Substitutions in a minibinder against an HTH araC/xylS-type domain

The target is an HTH araC/xylS-type domain-containing protein from Oceanospirillum.

Target sequence: MEDETVPVTPYSTEDTMLPWHDTNPLPETLAKITRHISDNLHLELDHHSLADRYDMNVTQLEAMFQDHLSQTPTEFQKRVRLNKAQYLLEQTLLSLETVADKSGFGDIPSLQDAFLQNLNMFPSRYK

Starting binder sequence: MRRRRRRRRELIRQIERMIDDVRRGRPDRRVMIGILFLAPAFGDDVSDDYDKFQDALAARNKGDGSDDVTAEYKTVLIALLERILDRLA

Backbone model:
């Protein structure tokens, strides 16, 4: 069992092995979209509505996320929710119910499922 | 308790490595991707620094790679990462 409590981010030593990405700058639109998702973690993510908000179709949106983040917008949202929950558990004395609410998981079972699937541990281990 | 401290130490090392990479002028795409995943956890605490990062990224993507644009971009990126480190301390 891998005891991985490090936040879920793509930054690793393996990233230095992809020099062709150096000529593919990160679109500023992607930074805007990811921030929008992150500011609205409590909302159910609709790919069509999100794409329309930024004047693209779903295929373009999904391609942008796949090309730069290797994730769908929904997968990105889940990763940010998890990172937020981990931060709140580490830095505050908030209850699991409040952490689930503030991180956008909505309830304790959803928070627990995400922790088990991605970290192989219960969120209560942070208390 | 031990897992919480180990995780925090590993995250701090990761962010310090990101800062070092920016200072050395290494390719910054991976640092930017890391920021997209990491900064949202800190919410309003880094909101102003994130605004500057978005502006700097837009300017970089429009620019011709001038030294002034590149230097400003690196400064903004490091400031955001150092703000995050401060919140973890």
């Amino acid at each position: 069992m891998e005891d991985e409590t490090v936040p879920v981010t793509p930054y690793s030593t393996e990233d230095t092995m992809l020099p062709w990405h150096d000529t593919n700058p990160l679109p500023e639109t992607l930074a805007k979209i990811t921030r929008h998702i992150s500011d609205n973690l409590h909302l159910e993510l609709d790919h069509h509505s999100l794409a329309d908000r930024y004047d693209m179709n779903v295929t373009q949106l999904e391609a942008m996320f796949q090309d730069h983040l290797s994730q769908t917008p929904t997968e990105f949202q889940k990763r940010v929710r998890l990172n937020k929950a981990q931060y709140l558990l580490e830095q505050t004395l908030l209850s699991l119910e409040t952490v689930a609410d503030k991180s956008g998981f909505g309830d304790i079972p959803s928070l627990q499922d995400a922790f088990l699937q991605n970290l192989n541990m219960f969120p209560s281990r942070y208390k | 308790m031990r897992r919480r401290r180990r995780r925090r130490r590993e995250l701090i090392r990761q962010i310090e490595r990101m800062i070092d990479d920016v200072r050395r002028g290494r390719p910054d795409r991976r640092v930017m991707i890391g920021i997209l995943f990491l900064a949202p956890a800190f919410g309003d605490d880094v909101s102003d620094d994130y605004d500057k990062f978005q502006d700097a990224l837009a300017a970089r993507n429009k620019g011709d790679g001038s030294d002034d644009v590149t230097a400003e971009y690196k400064t903004v990126l490091i400031a955001l990462l150092e703000r995050i480190l401060d919140r973890l301390a």

All structures and binding outcomes here come from computation, not experiment.

(1) Changing binder arginine 6 to leucine, glutamate 10 to asparagine, phenylalanine 42 to tyrosine and aspartate 51 to glycine is predicted to be neutral. Helix 1 loses a salt bridge to target Asp3 and a contact with target Val6, and helix 3 loses its bridge to target Arg35. Binder Tyr42 still meets target Tyr87, which gains a possibly compensating hydrogen bond from binder Arg87. The starting design remains the incumbent, from which candidates are made until one improves on it.

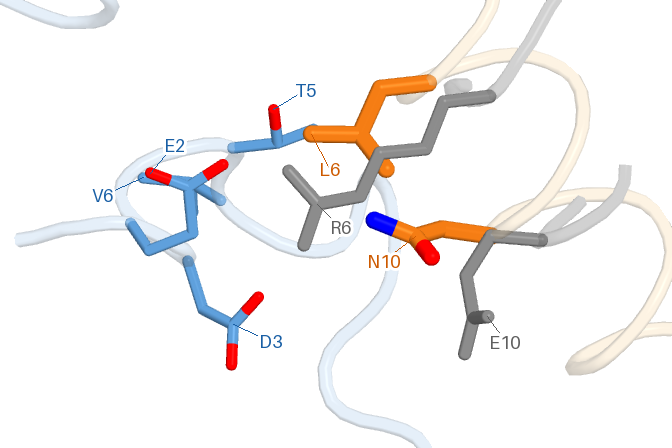
Arginine 6 to leucine and glutamate 10 to asparagine (old side chains gray, new orange), with target Asp3, Thr5 and Val6 (blue). Here and below, any dashes link polar atoms that lie close in one sampled model; only those that persist from model to model count as bonds in the text.

(2) Binder leucine 36 to phenylalanine, in helix 2, is predicted to destabilize the complex severely. The leucine rests against target Leu26 and Ala31. The candidate cannot be placed reliably, so a poorer fit of the larger ring is only a possibility.

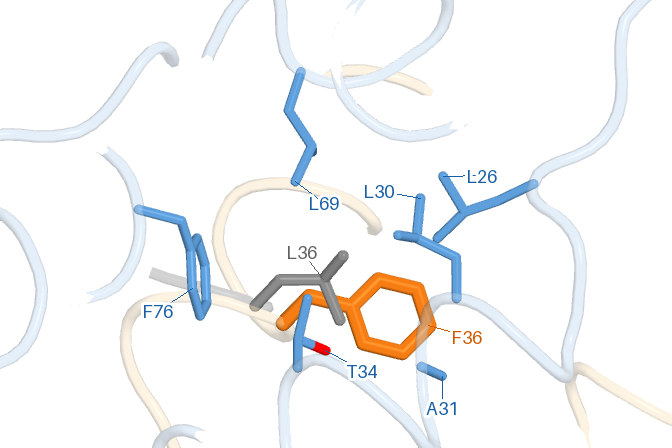
Leucine 36 to phenylalanine, overlaid on the earlier pose, with target Leu26, Ala31 and Phe76.

(3) Binder arginine 8 to glutamate, in helix 1, is predicted to be neutral. A glancing contact with target Gln91 becomes a hydrogen bond. That amide can partner either charge, which may explain the tolerance.

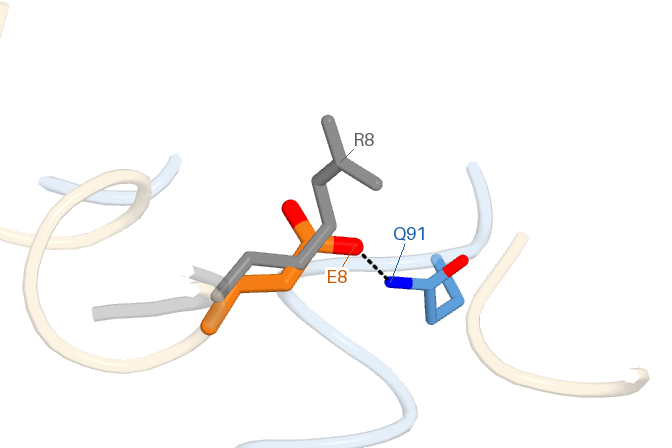
Arginine 8 to glutamate, with target Gln91.

(4) Together, binder glutamine 14 to histidine, valine 31 to lysine, glycine 34 to aspartate and alanine 41 to valine are predicted to be neutral. The binder shifts, and its positions 14, 18 and 31 leave target Tyr11. In helix 2, Val41 keeps target Tyr87 and exchanges Lys84 for Asn83. New hydrogen bonds to the target backbone may offset the losses.

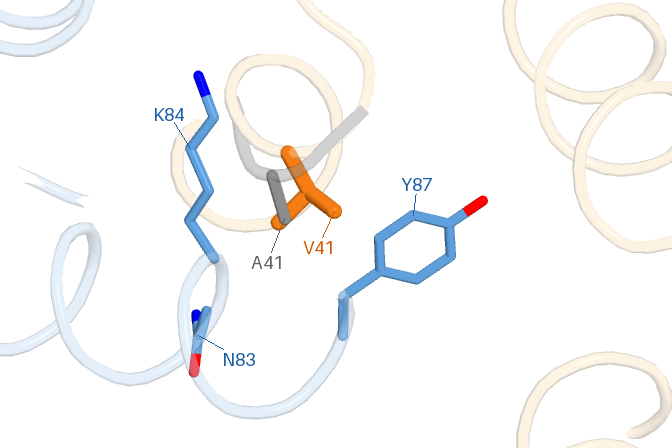
Alanine 41 to valine, with target Asn83, Lys84 and Tyr87.

(5) Binder glutamine 14 to leucine, in helix 1, is predicted to leave stability essentially unchanged. Both side chains lie against target Tyr11, suggesting that this contact does not need the amide.

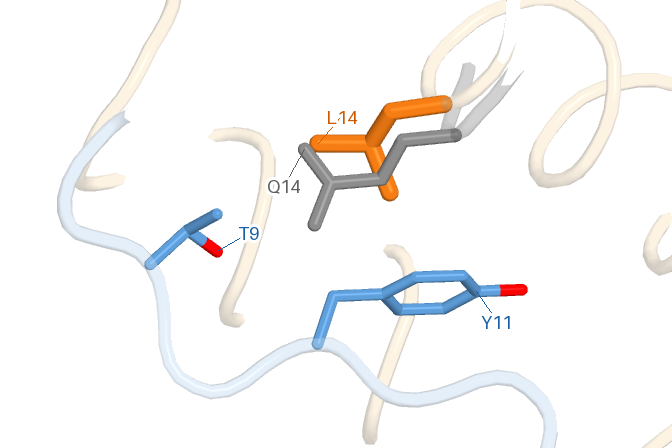
Glutamine 14 to leucine, with target Thr9 and Tyr11.

(6) In binder helix 2, proline 40 to alanine is predicted to be deleterious. Proline touches target Ser38 and Val80, whereas alanine reaches only Val80. The compact ring probably fills this space better than a methyl group.

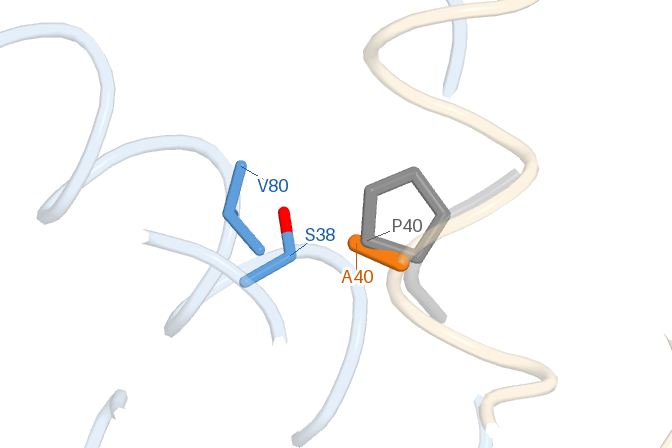
Proline 40 to alanine, with target Ser38 and Val80.

(7) A candidate combining binder phenylalanine 37 to leucine, glycine 43 to tyrosine, tyrosine 50 to glutamine and leucine 88 to lysine is predicted to be strongly deleterious. In helix 2, the smaller Leu37 retains target Phe76 and Arg79 but loses Leu69 and Gln71. Binder Gln50 still meets target Arg35, while binder positions 43 and 88 make little or no contact. No single substitution can be blamed.

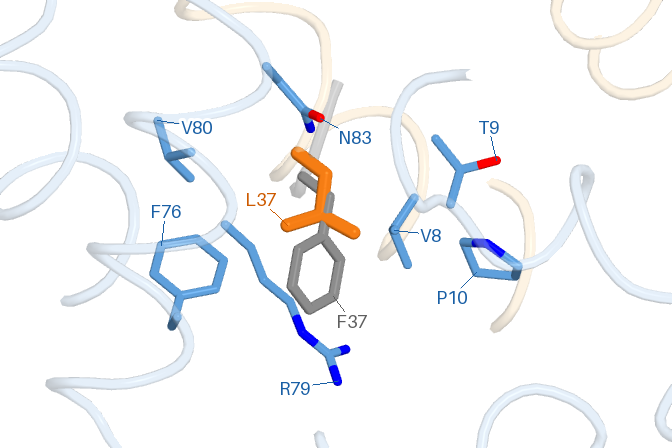
Phenylalanine 37 to leucine, with target Phe76, Arg79 and Asn83.

(8) Binder leucine 11 to methionine, arginine 29 to methionine, isoleucine 33 to lysine and phenylalanine 37 to methionine are jointly predicted to destabilize the complex. Along helix 2, Met29 forfeits hydrogen bonds to target Asn24 and His68, and Met37 loses target Leu69 and Gln71. Binder Lys33 leaves target Pro10 and brings a charge toward nonpolar target Leu69, a plausible further cost.

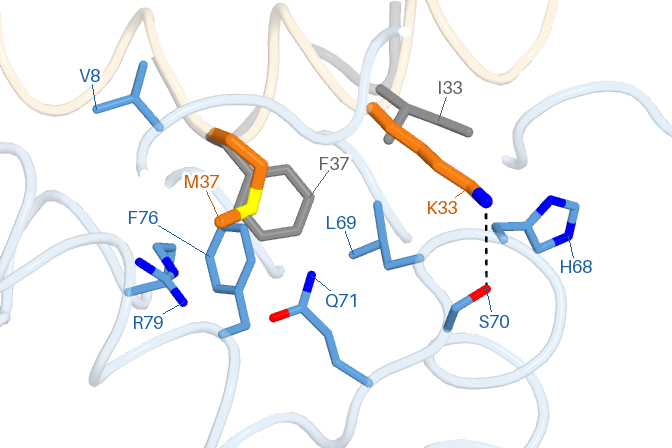
Phenylalanine 37 to methionine and isoleucine 33 to lysine, with target Leu69, Gln71 and Phe76.

(9) A candidate combining binder arginine 7 to threonine, arginine 8 to glutamate, phenylalanine 37 to glutamine and leucine 57 to isoleucine is predicted to be beneficial and becomes the incumbent. Binder Gln37 keeps target Phe76 and Arg79 and hydrogen-bonds to target Gln71, suggesting that an amide suits this partly polar site. In helix 3, Ile57 trades target Glu28 for the nonpolar Leu26 and Ala31. Binder Thr7 replaces broad packing and a salt bridge with a hydrogen bond to target Glu90. The position 8 substitution is neutral alone in candidate 3, and the others are not isolated.

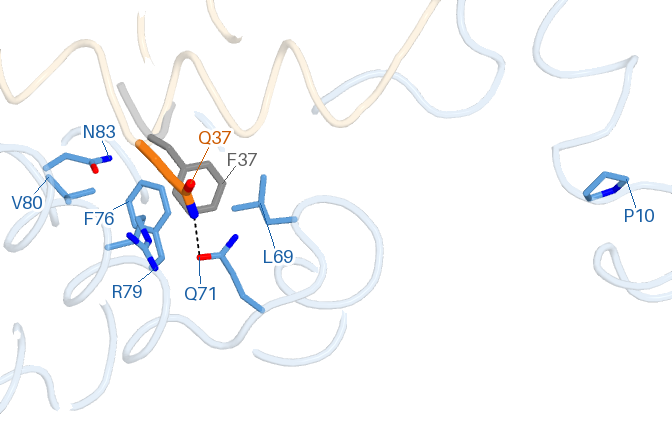
Phenylalanine 37 to glutamine, with target Gln71, Phe76 and Arg79.

(10) Binder arginine 29 to alanine, at the start of helix 2, is predicted to be strongly deleterious. The binder shifts, and its Pro27 leaves target Trp20. The arginine only grazes target Asn24, Asp67 and His68 in the incumbent, so its contacts do not explain so large an effect.

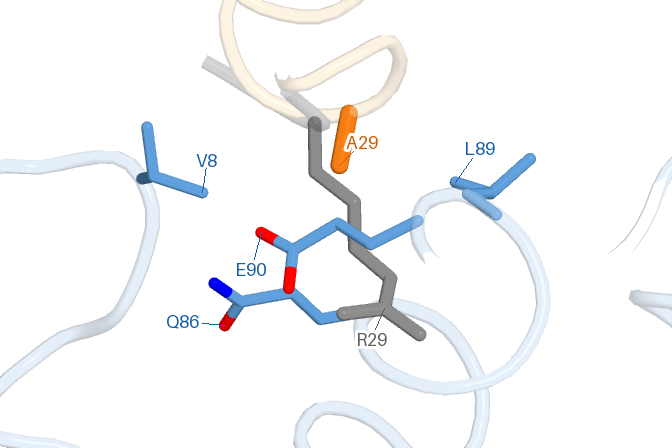
Arginine 29 to alanine, with the old binder overlaid on the new pose and target Val8, Gln86, Leu89 and Glu90.

(11) Changing binder glutamate 8 to lysine, arginine 29 to phenylalanine, proline 40 to tyrosine and lysine 74 to leucine is predicted to destabilize the complex greatly. No dependable arrangement emerges. Tyrosine might crowd the proline's site at target Ser38 and Val80, but losing binder Arg29 could also be responsible.

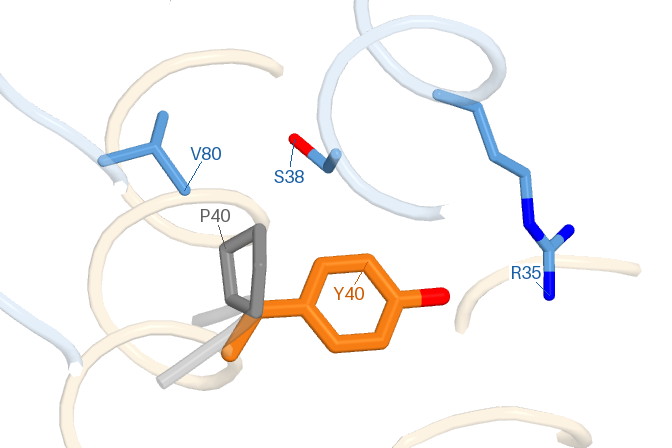
Proline 40 to tyrosine, overlaid on the earlier pose, with target Arg35, Ser38 and Val80.

(12) In binder helix 4, lysine 74 to tryptophan is predicted to be severely deleterious. The lysine has no persistent target partner and the candidate's placement is uncertain, so contacts offer no explanation.

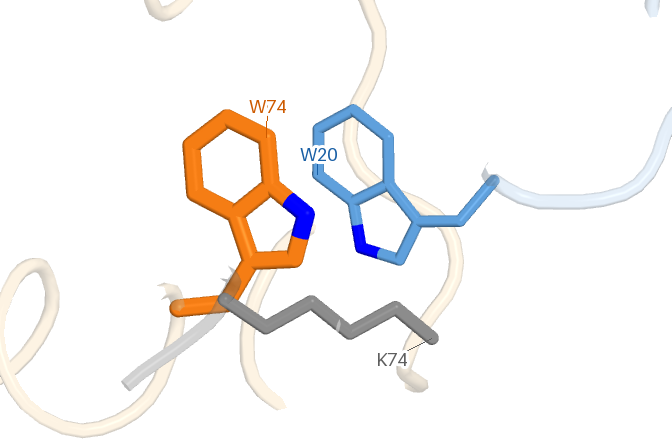
Lysine 74 to tryptophan, overlaid on the earlier pose, with target Trp20.

(13) Binder leucine 36 to glutamine is predicted to destabilize the complex sharply, and no reliable pose is found. The incumbent's leucine sits among target Leu26, Thr34 and Phe76, a largely nonpolar patch that probably offers an amide little compensation for shedding water.

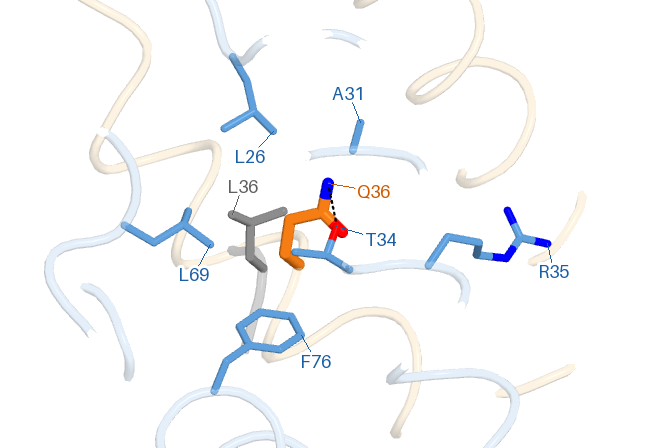
Leucine 36 to glutamine, with target Leu26, Thr34 and Phe76.

(14) Together, binder leucine 36 to phenylalanine, glutamine 54 to leucine, asparagine 61 to glutamate and arginine 87 to leucine are predicted to be strongly deleterious. In helix 3, Glu61 loses asparagine's hydrogen bond to the target Leu26 backbone and may repel nearby target Glu28. Binder Leu54 preserves packing, and Leu87 makes no lasting contact. Binder Phe36 does fit against target Leu26, Ala31, Leu69 and Phe76 here, although candidate 2 suggests it carries a cost.

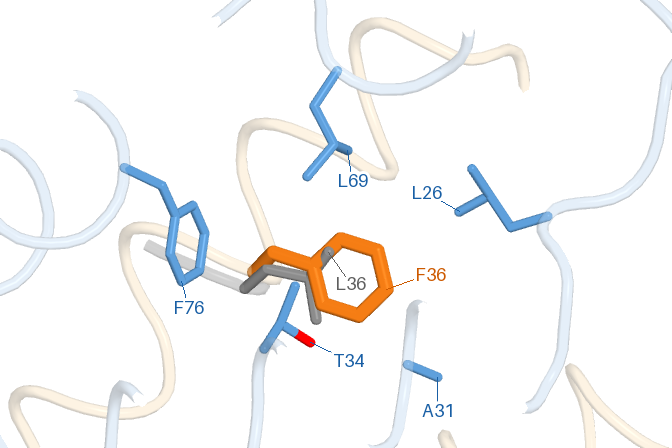
Leucine 36 to phenylalanine, with target Leu26, Ala31, Leu69 and Phe76.

(15) In binder helix 1, threonine 7 to phenylalanine is predicted to stabilize the complex, and this candidate becomes the incumbent. A hydrogen bond to target Glu90 gives way to packing across target Val6, Pro7, Gln86, Tyr87 and Glu90. The ring plausibly helps by burying surface between the target's N-terminal loop and a helix. Binder Leu11 and Gln14 also gain contact with target Pro7.

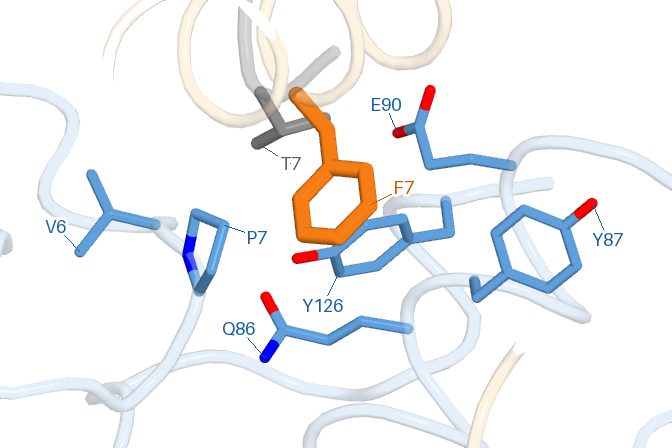
Threonine 7 to phenylalanine, with the old binder overlaid on the new pose and target Val6, Pro7, Gln86, Tyr87 and Glu90.

(16) Binder phenylalanine 7 to leucine, glutamine 14 to glutamate, arginine 17 to serine and leucine 38 to methionine are collectively predicted to be deleterious. The pose changes, taking binder Leu7 to target Met121 and Tyr126. Binder positions 14 and 17 lose hydrogen bonds to target Thr9 and Tyr11 and a salt bridge to target Asp15, while binder Met38 only brushes target Asn83. Reduced contact with the target's N-terminal loop is a likely cause.

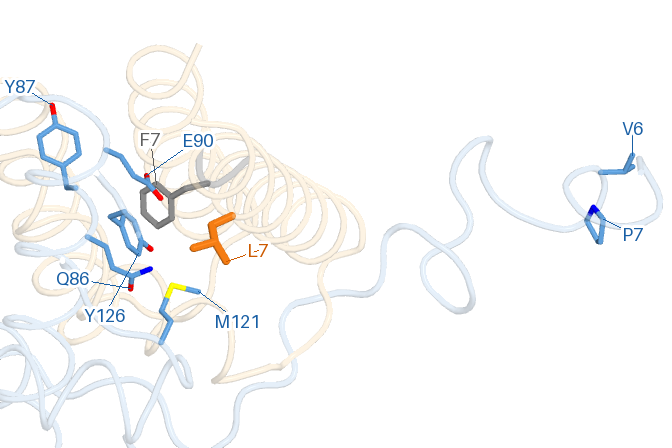
Phenylalanine 7 to leucine, with target Val6, Pro7, Met121 and Tyr126.

(17) Changing binder arginine 29 to serine, arginine 30 to alanine, isoleucine 57 to histidine and lysine 62 to arginine is predicted to destabilize the complex greatly. In the incumbent's helix 2, Arg29 and Arg30 form salt bridges to target Asp22 and Asp15, respectively, and both lie against target Trp20. The short replacements lose these contacts, probably at considerable cost. Binder His57 also loses target Ala31 while hydrogen-bonding to the target Leu26 backbone, so the effects cannot be separated.

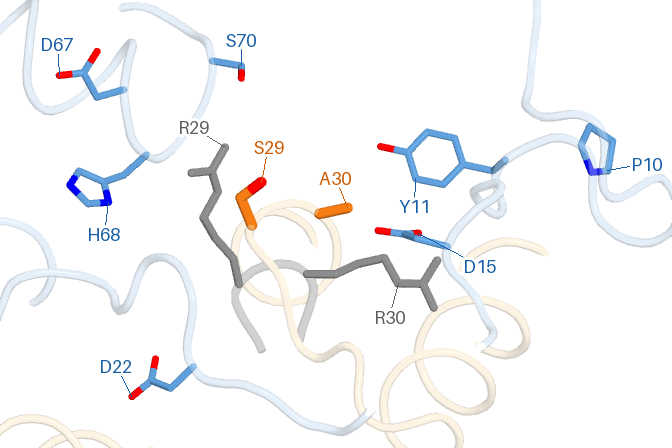
Arginine 29 to serine and arginine 30 to alanine, with target Tyr11, Asp15 and Asp22.

Candidate 15 is the best design overall and is predicted to form a more stable complex than the starting binder. Its net substitutions are arginine 7 to phenylalanine, arginine 8 to glutamate, phenylalanine 37 to glutamine and leucine 57 to isoleucine.

Final binder sequence: MRRRRRFERELIRQIERMIDDVRRGRPDRRVMIGILQLAPAFGDDVSDDYDKFQDAIAARNKGDGSDDVTAEYKTVLIALLERILDRLA

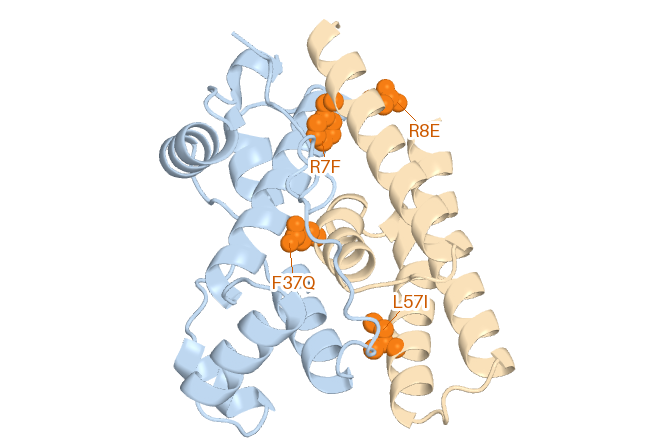
The final complex, with the target pale blue, the binder pale orange and side chains that differ from the start as orange spheres.

In binder helix 1, the predictions favor phenylalanine at position 7, spanning target Pro7 and Tyr87. In helix 2, they favor arginines at 29 and 30 facing the target's acidic loop residues, leucine at 36 on the nonpolar patch, and compact proline at 40. Support is less direct, coming only from combined substitutions, for binder Gln14 and Arg17 beside target Tyr11, aliphatic side chains at binder positions 33 and 57, and hydrogen-bonding amides at 37 and 61.

The predictions disfavor phenylalanine or glutamine at binder position 36, alanine at 29 or 40, and possibly negative charge near target Glu28. They also favor keeping binder Lys74, even though it makes no steady contact with the target.